Mutating a nanobody against an archaeal SCP2 domain-containing protein

The target was an SCP2 domain-containing protein from Archaea: MNLKNFLITLMSISLSEKSKKYVEKNKISKLFIDIKFFEETCTQIYEPFISIITNNDLKNWEKNEKVSMKNLTLYISDSFLKIFGKLDEYQLEIGGFLKKILILTNVEPIIKNICKTN

The starting nanobody, numbered sequentially along its chain, was: QVQLVESGGGLVQAEGSLRLSCLVSGDDADPYYLGWYRQAPGKQREFVARISSYDRIIYADSVRGRFTISKDNSKKTLYLQMGSLQPEDTAVYYCRLKSDGSYWGQGTQVTVSS

The predicted pose of the binder on its target:
Amino acid sequence: MNLKNFLITLMSISLSEKSKKYVEKNKISKLFIDIKFFEETCTQIYEPFISIITNNDLKNWEKNEKVSMKNLTLYISDSFLKIFGKLDEYQLEIGGFLKKILILTNVEPIIKNICKTN
Amino acid sequence: QVQLVESGGGLVQAEGSLRLSCLVSGDDADPYYLGWYRQAPGKQREFVARISSYDRIIYADSVRGRFTISKDNSKKTLYLQMGSLQPEDTAVYYCRLKSDGSYWGQGTQVTVSS
Repeated sequence: MNLKNFLITLMSISLSEKSKKYVEKNKISKLFIDIKFFEETCTQIYEPFISIITNNDLKNWEKNEKVSMKNLTLYISDSFLKIFGKLDEYQLEIGGFLKKILILTNVEPIIKNICKTN
Repeated sequence: QVQLVESGGGLVQAEGSLRLSCLVSGDDADPYYLGWYRQAPGKQREFVARISSYDRIIYADSVRGRFTISKDNSKKTLYLQMGSLQPEDTAVYYCRLKSDGSYWGQGTQVTVSS
């Protein structure tokens, strides 16, 4: 077994101190990792987005790629995998503006300019 | 119910500066970004700047380097610091909160004299 290949196949979740407290306080056990698409005139943006899964019916999620730790499972959308691929690590932090939200800090949005460059 | 109120517009000479504010009141579950847009007479509303919930900022090419978007979460306020203003920047400036739908302010007039 190649040690490099073994390390590449390991997927993990990293929570900041703020995100650990948030997850515990709100009793969050399941998250959906997805994307949002935005378009402004000449700019297309594919941005990571995390939502909380509150429905215990796992049939909706059973075909999704998943990453687990003791008390938290991430379900990864097909769209996220297509755009960003599999990550070795999912680094979670607290962000937001009006309300606190979970954000993914180790993935940059993909920004495309779709206007002519002359 | 979300309400956006812009302020800080006015008349300024070319090369001058203004700071726009947008006070956000009410509640929205999952805002994706806050942004500034502007509309000059006879033109379509155009994008100026946005800041996402990930604190990632995008500027229109026409304002990059001259304008700075920022936010203050404790004051529920979005800012646009406008520097090196030119007559072409004359417009009504609108604040936008993008969630599943959009909320818009009523706008604030910025007039840049030559």

All structures and binding effects described here were predicted by computation, and none was measured.

Round 1. R50->F + Y54->L altered CDR2, where R50 formed a salt bridge with target E47 and Y54 hydrogen-bonded to the backbone of target P48. Introducing the pair gave a decline in predicted binding, so the starting design remained the incumbent. L54 still lay against target I103 and L104, but F50 kept only a contact with target I45. Removing a charged partner from E47 was a plausible cost.

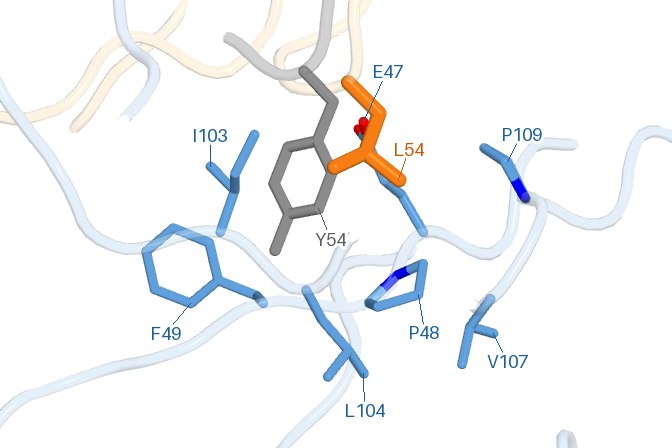
Y54->L near target E47, P48, I103 and L104, with the old side chain gray, the new one orange and target residues blue. Here and below, any dashes link polar atoms that lie close in one sampled model; the discussion ignores those that don't recur across predictions.

Round 2. S52->W + L97->P replaced a CDR2 serine hydrogen-bonded to target E47 and a CDR3 leucine that grazed target L98. For predicted binding, this was strongly detrimental. No reliable complex emerged to inspect, though tryptophan may have crowded the interface, or proline distorted CDR3.

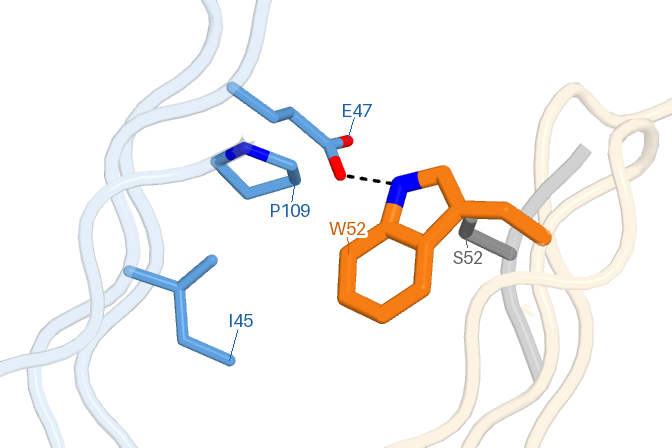
S52->W beside target I45, E47 and P109.

Round 3. Y33->L + Y54->W exchanged two tyrosines: Y33 in CDR1 touched target F38 and hydrogen-bonded to target E40, while Y54 met target P48, I103 and L104. Applied to the incumbent, the mutations disfavored modelled binding. L33 retained F38 but could not bond to E40, and W54 rested on target E47 and I103. The missing E40 bond or the larger ring could have been responsible.

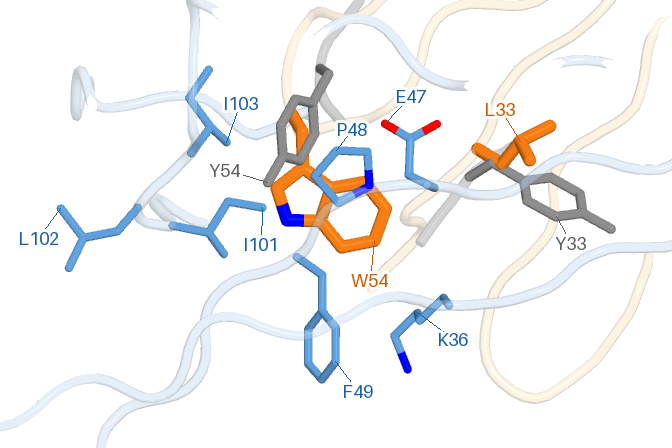
Y54->W and Y33->L among target K36, E47, P48, F49 and I103.

Round 4. A29->D + R50->K changed a CDR1 alanine that brushed target K99 and the arginine paired with target E47. The result was a drop in predicted binding. D29 formed a salt bridge with K99, while K50 paired with target E40 instead of E47. This suggested that keeping a positive charge was not enough to replace arginine.

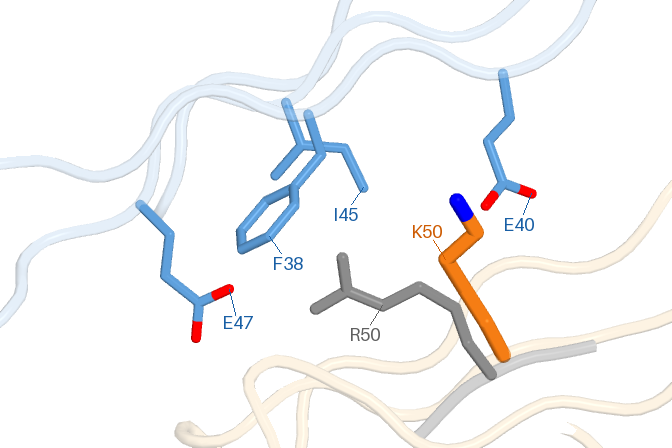
R50->K with target F38, E40, I45 and E47.

Round 5. D27->E + D28->E lengthened two CDR1 acids, the first salt-bridged to target K99, the second only skimming target L98 and K99. As far as computed binding went, the change was neutral, and the incumbent stayed. E27 had no lasting contact and E28 remained peripheral, implying that the bridge had contributed little.

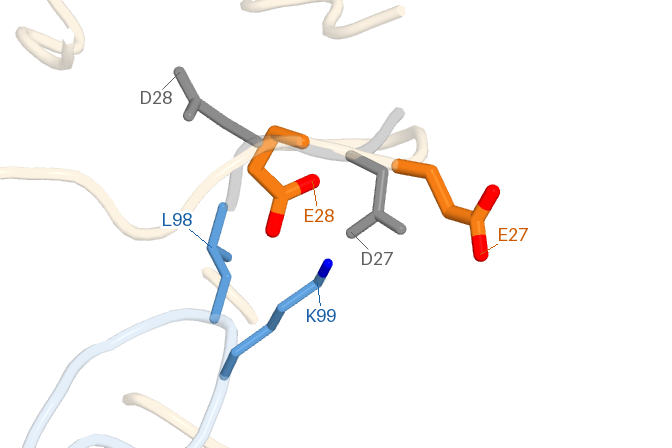
D27->E and D28->E near target L98 and K99.

Round 6. Y32->H + R96->W replaced a CDR1 tyrosine lying against target K36, F38 and F49 and a CDR3 arginine paired with target E40. In the incumbent, they strongly disfavored predicted binding. The nanobody could not be placed with confidence, so no contacts were available to explain the result.

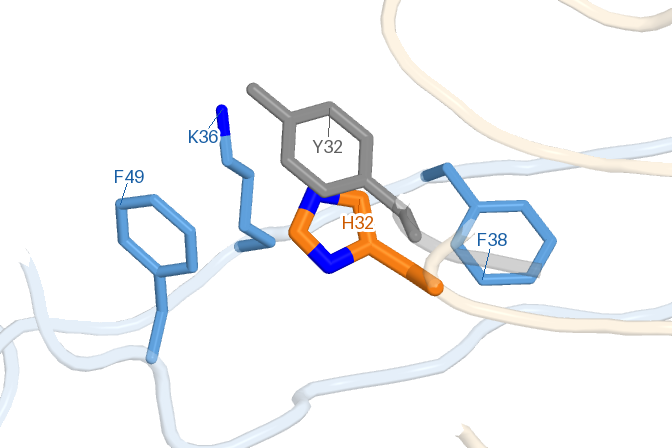
Y32->H beside target K36, F38 and F49.

Round 7. A29->Y + L97->M altered two residues in glancing contact with target K99 and L98, respectively. Introducing them lowered expected binding. Y29 reached target L98, and M97 found no stable partner. These small contact changes did not account for the decline.

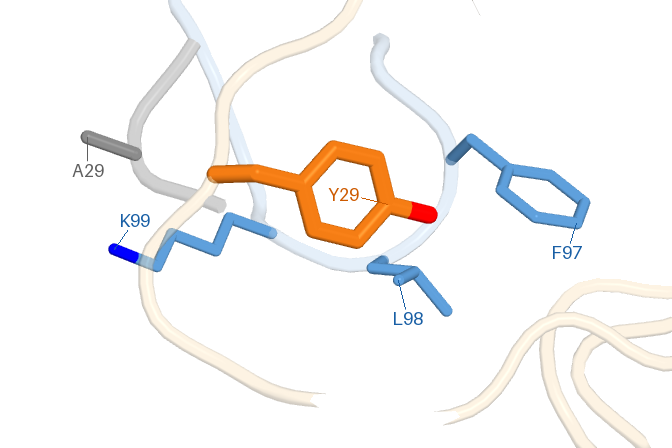
A29->Y near target F97, L98 and K99.

Round 8. Y32->D + L34->Y changed the CDR1 ring that spanned target K36, F38 and F49 and a leucine touching target F97. For modelled binding, the pair was detrimental. D32 made a salt bridge with K36, and Y34 added packing and a hydrogen bond to target L98. Those gains probably failed to repay the lost aromatic packing at binder position 32.

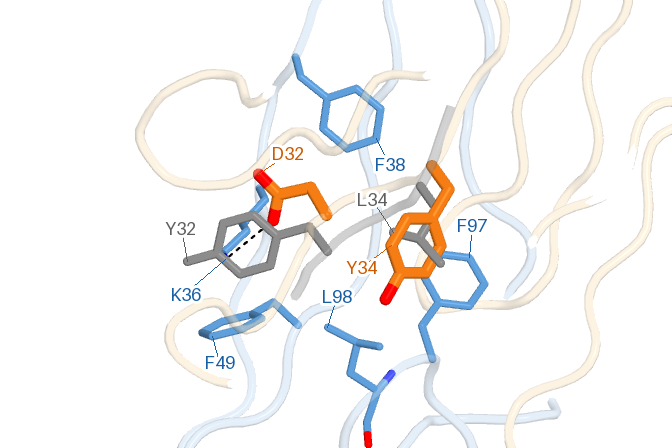
Y32->D and L34->Y with target K36, F38, F49, F97 and L98.

Round 9. D27->Y + L97->D replaced the acid paired with target K99 and the CDR3 leucine at the edge of target L98. Applied to the incumbent, they favored predicted binding, and both were carried forward. Y27 settled against target L98, while D97 had no steady partner. Binder D30 newly engaged target G96 and F97, although binder R96 lost its bridge to target E40. A better fit between CDR1 and this target loop was a likely reason, but neither mutation was tested alone.

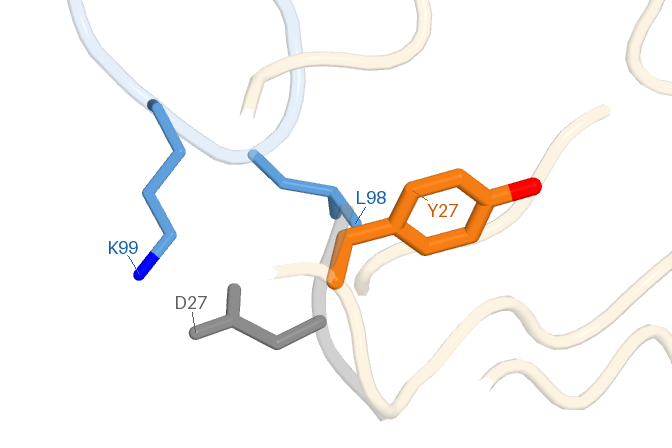
D27->Y beside target L98 and K99.

Round 10. P31->A + K98->S acted on the new incumbent, whose CDR1 proline touched target L98 and whose CDR3 lysine bonded to target E40 and the E39 backbone. Introducing them brought a steep decline in predicted binding. A31 lost steady contact, S98 touched only target F38, and binder D30 lost its bond to the backbone of target F97. Binder R96 regained target E40, apparently too little to offset the losses in both loops.

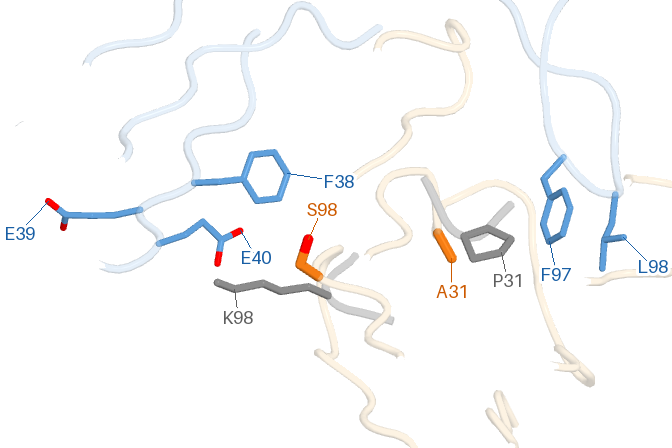
K98->S and P31->A with target F38, E39, E40, F97 and L98.

Round 11. D30->M + P31->W replaced an aspartate hydrogen-bonded to the backbone of target F97, L98 and K99, along with the proline resting on L98. In terms of computed binding, this was highly detrimental. M30 touched only target I101, W31 covered target F97 and L98, and binder Y27 lost its contact. Added hydrophobic bulk seemed a poor substitute for bonds to the target backbone.

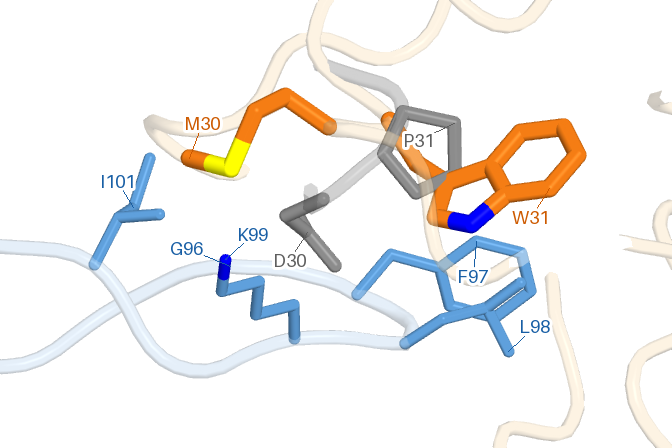
D30->M and P31->W along target G96, F97, L98, K99 and I101.

Round 12. Y54->F + R56->H changed a CDR2 tyrosine bonded to the backbone of target P48 and L104 and an arginine salt-bridged to target E108. Added to the incumbent, the pair favored modelled binding, and both mutations were kept. F54 lay against target E47, I103 and P109, H56 retained the contact with P109, and binder S53 recovered a backbone bond to target G96 lost in round 9. CDR2 may have seated better, outweighing the polar contacts given up, though the credit could not be divided.

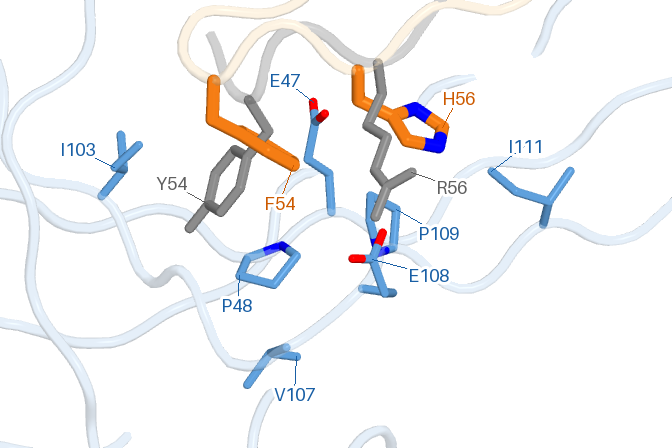
Y54->F and R56->H among target E47, P48, I103, E108 and P109.

Round 13. P31->V + S52->Y replaced the proline against target L98 and the serine bonded to target E47. What followed was a large fall in predicted binding. The nanobody shifted, V31 made a backbone bond with L98, and Y52 leaned on E47 without the hydrogen bond. As in round 2, binder position 52 may have lacked room for a ring.

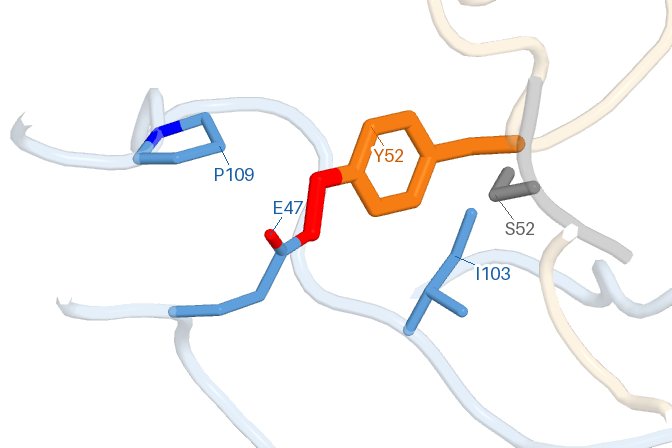
S52->Y near target E47, I103 and P109, with the old binder overlaid on the new pose.

Round 14. D30->T + L34->P altered the aspartate gripping the target backbone from F97 to K99 and the leucine against target F97. For expected binding, the pair was severely detrimental. In a shifted pose, P34 still touched F97, but T30 merely grazed K99, and binder Y32 left target K36 and F38. Losing the aspartate's bonds, or straining the backbone with proline, probably displaced CDR1.

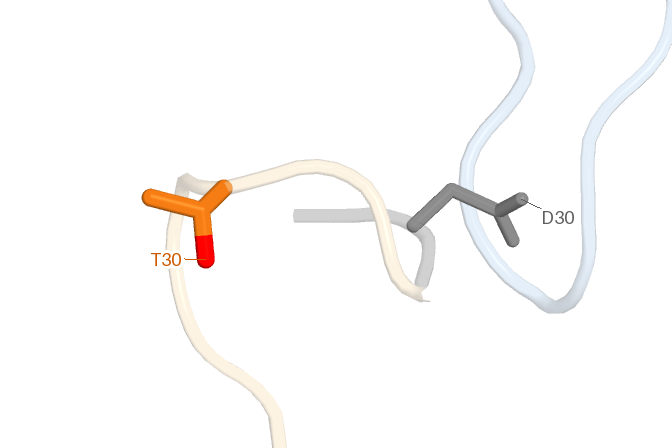
D30->T, with the old binder overlaid on the new pose and no target residue near enough to draw.

Round 15. D30->M + Y33->E changed that same backbone-binding aspartate and the tyrosine contacting target F38, I45 and E40. Applied to the incumbent, they heavily disfavored computed binding. No dependable pose was found. Methionine could not have supplied the aspartate's side-chain bonds, and glutamate may have repelled target E40.

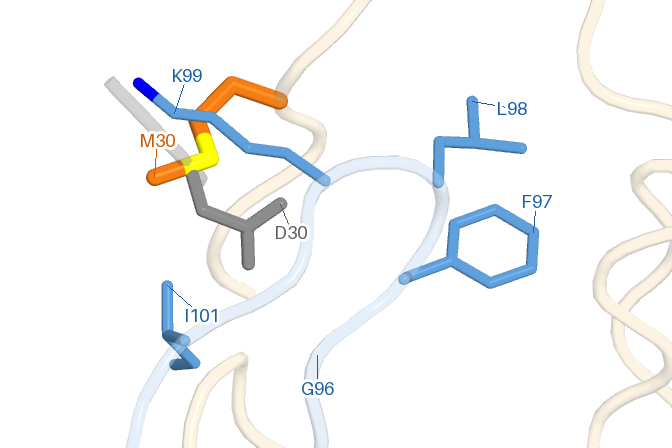
D30->M beside target G96, F97, L98, K99 and I101.

Round 16. F54->Y + K98->I returned a hydroxyl to the ring against target E47, I103 and P109 and replaced the lysine bonded to target E39 and E40. Introducing both reduced predicted binding. Y54 regained its bonds to the target backbone, I98 touched target F38, and binder Y33 lost its bond to E40. As in round 10, removing the lysine from an acidic patch was a likely cost, though the reversion may also have mattered.

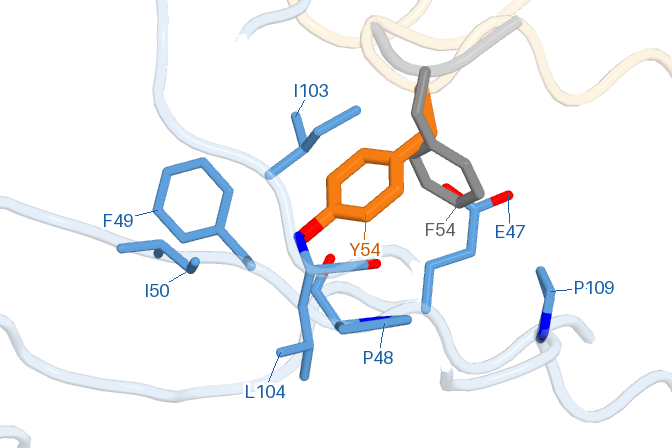
F54->Y among target E47, P48, I103, L104 and P109.

Round 17. Y32->T + S52->L replaced the ring against target K36, F38 and F49 and the serine bonded to target E47. As for modelled binding, the pair was strongly detrimental. T32 scarcely reached K36, L52 pressed against target E47 and P109, and binder R50 lost its bridge to E47. Lost aromatic packing and crowding around that glutamate probably both contributed.

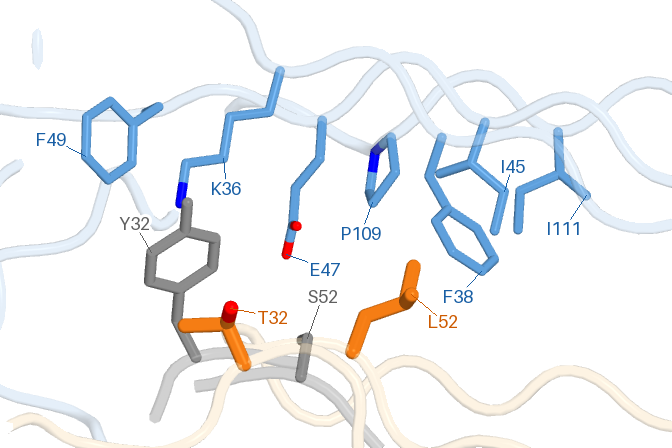
Y32->T and S52->L with target K36, F38, E47, F49 and P109.

The best design was the incumbent from round 12, carrying D27->Y + Y54->F + R56->H + L97->D. It had a confidently modelled interface and was predicted to bind far better than the start.

Its sequence was: QVQLVESGGGLVQAEGSLRLSCLVSGYDADPYYLGWYRQAPGKQREFVARISSFDHIIYADSVRGRFTISKDNSKKTLYLQMGSLQPEDTAVYYCRDKSDGSYWGQGTQVTVSS

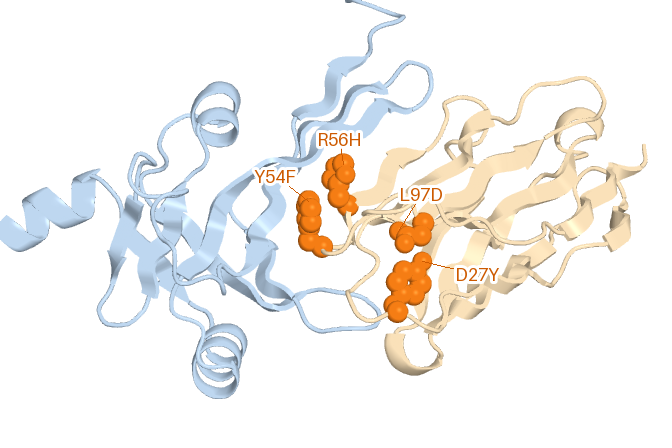
The whole final complex, with the target pale blue, the binder pale orange and side chains that differ from the start as orange spheres.

The predictions favored a binder that engaged both the side chains and the backbone of the target loop from G96 to K99. Binder V24, Y27, P31 and L34 supplied nonpolar surface for target F97 and L98, while the short acid D30 bonded to the loop's backbone. On the target's strands, they favored aromatic binder residues Y32 and Y33 against target F38, and polar partners for the glutamates: binder Y33, Y37 and K98 for target E40, and binder R50 and the small S52 for target E47. Near target I103 and P109, binder F54 with H56 was the preferred combination.

The predictions disfavored bulk at binder position 52, smaller side chains at 32 or 33, and replacement of binder D30, P31, R50 or K98, although every mutation came in a pair, which left these individual preferences as inferences. Salt bridges to target K99 and E108 appeared dispensable, and new contacts did not rescue designs that gave up the central ones.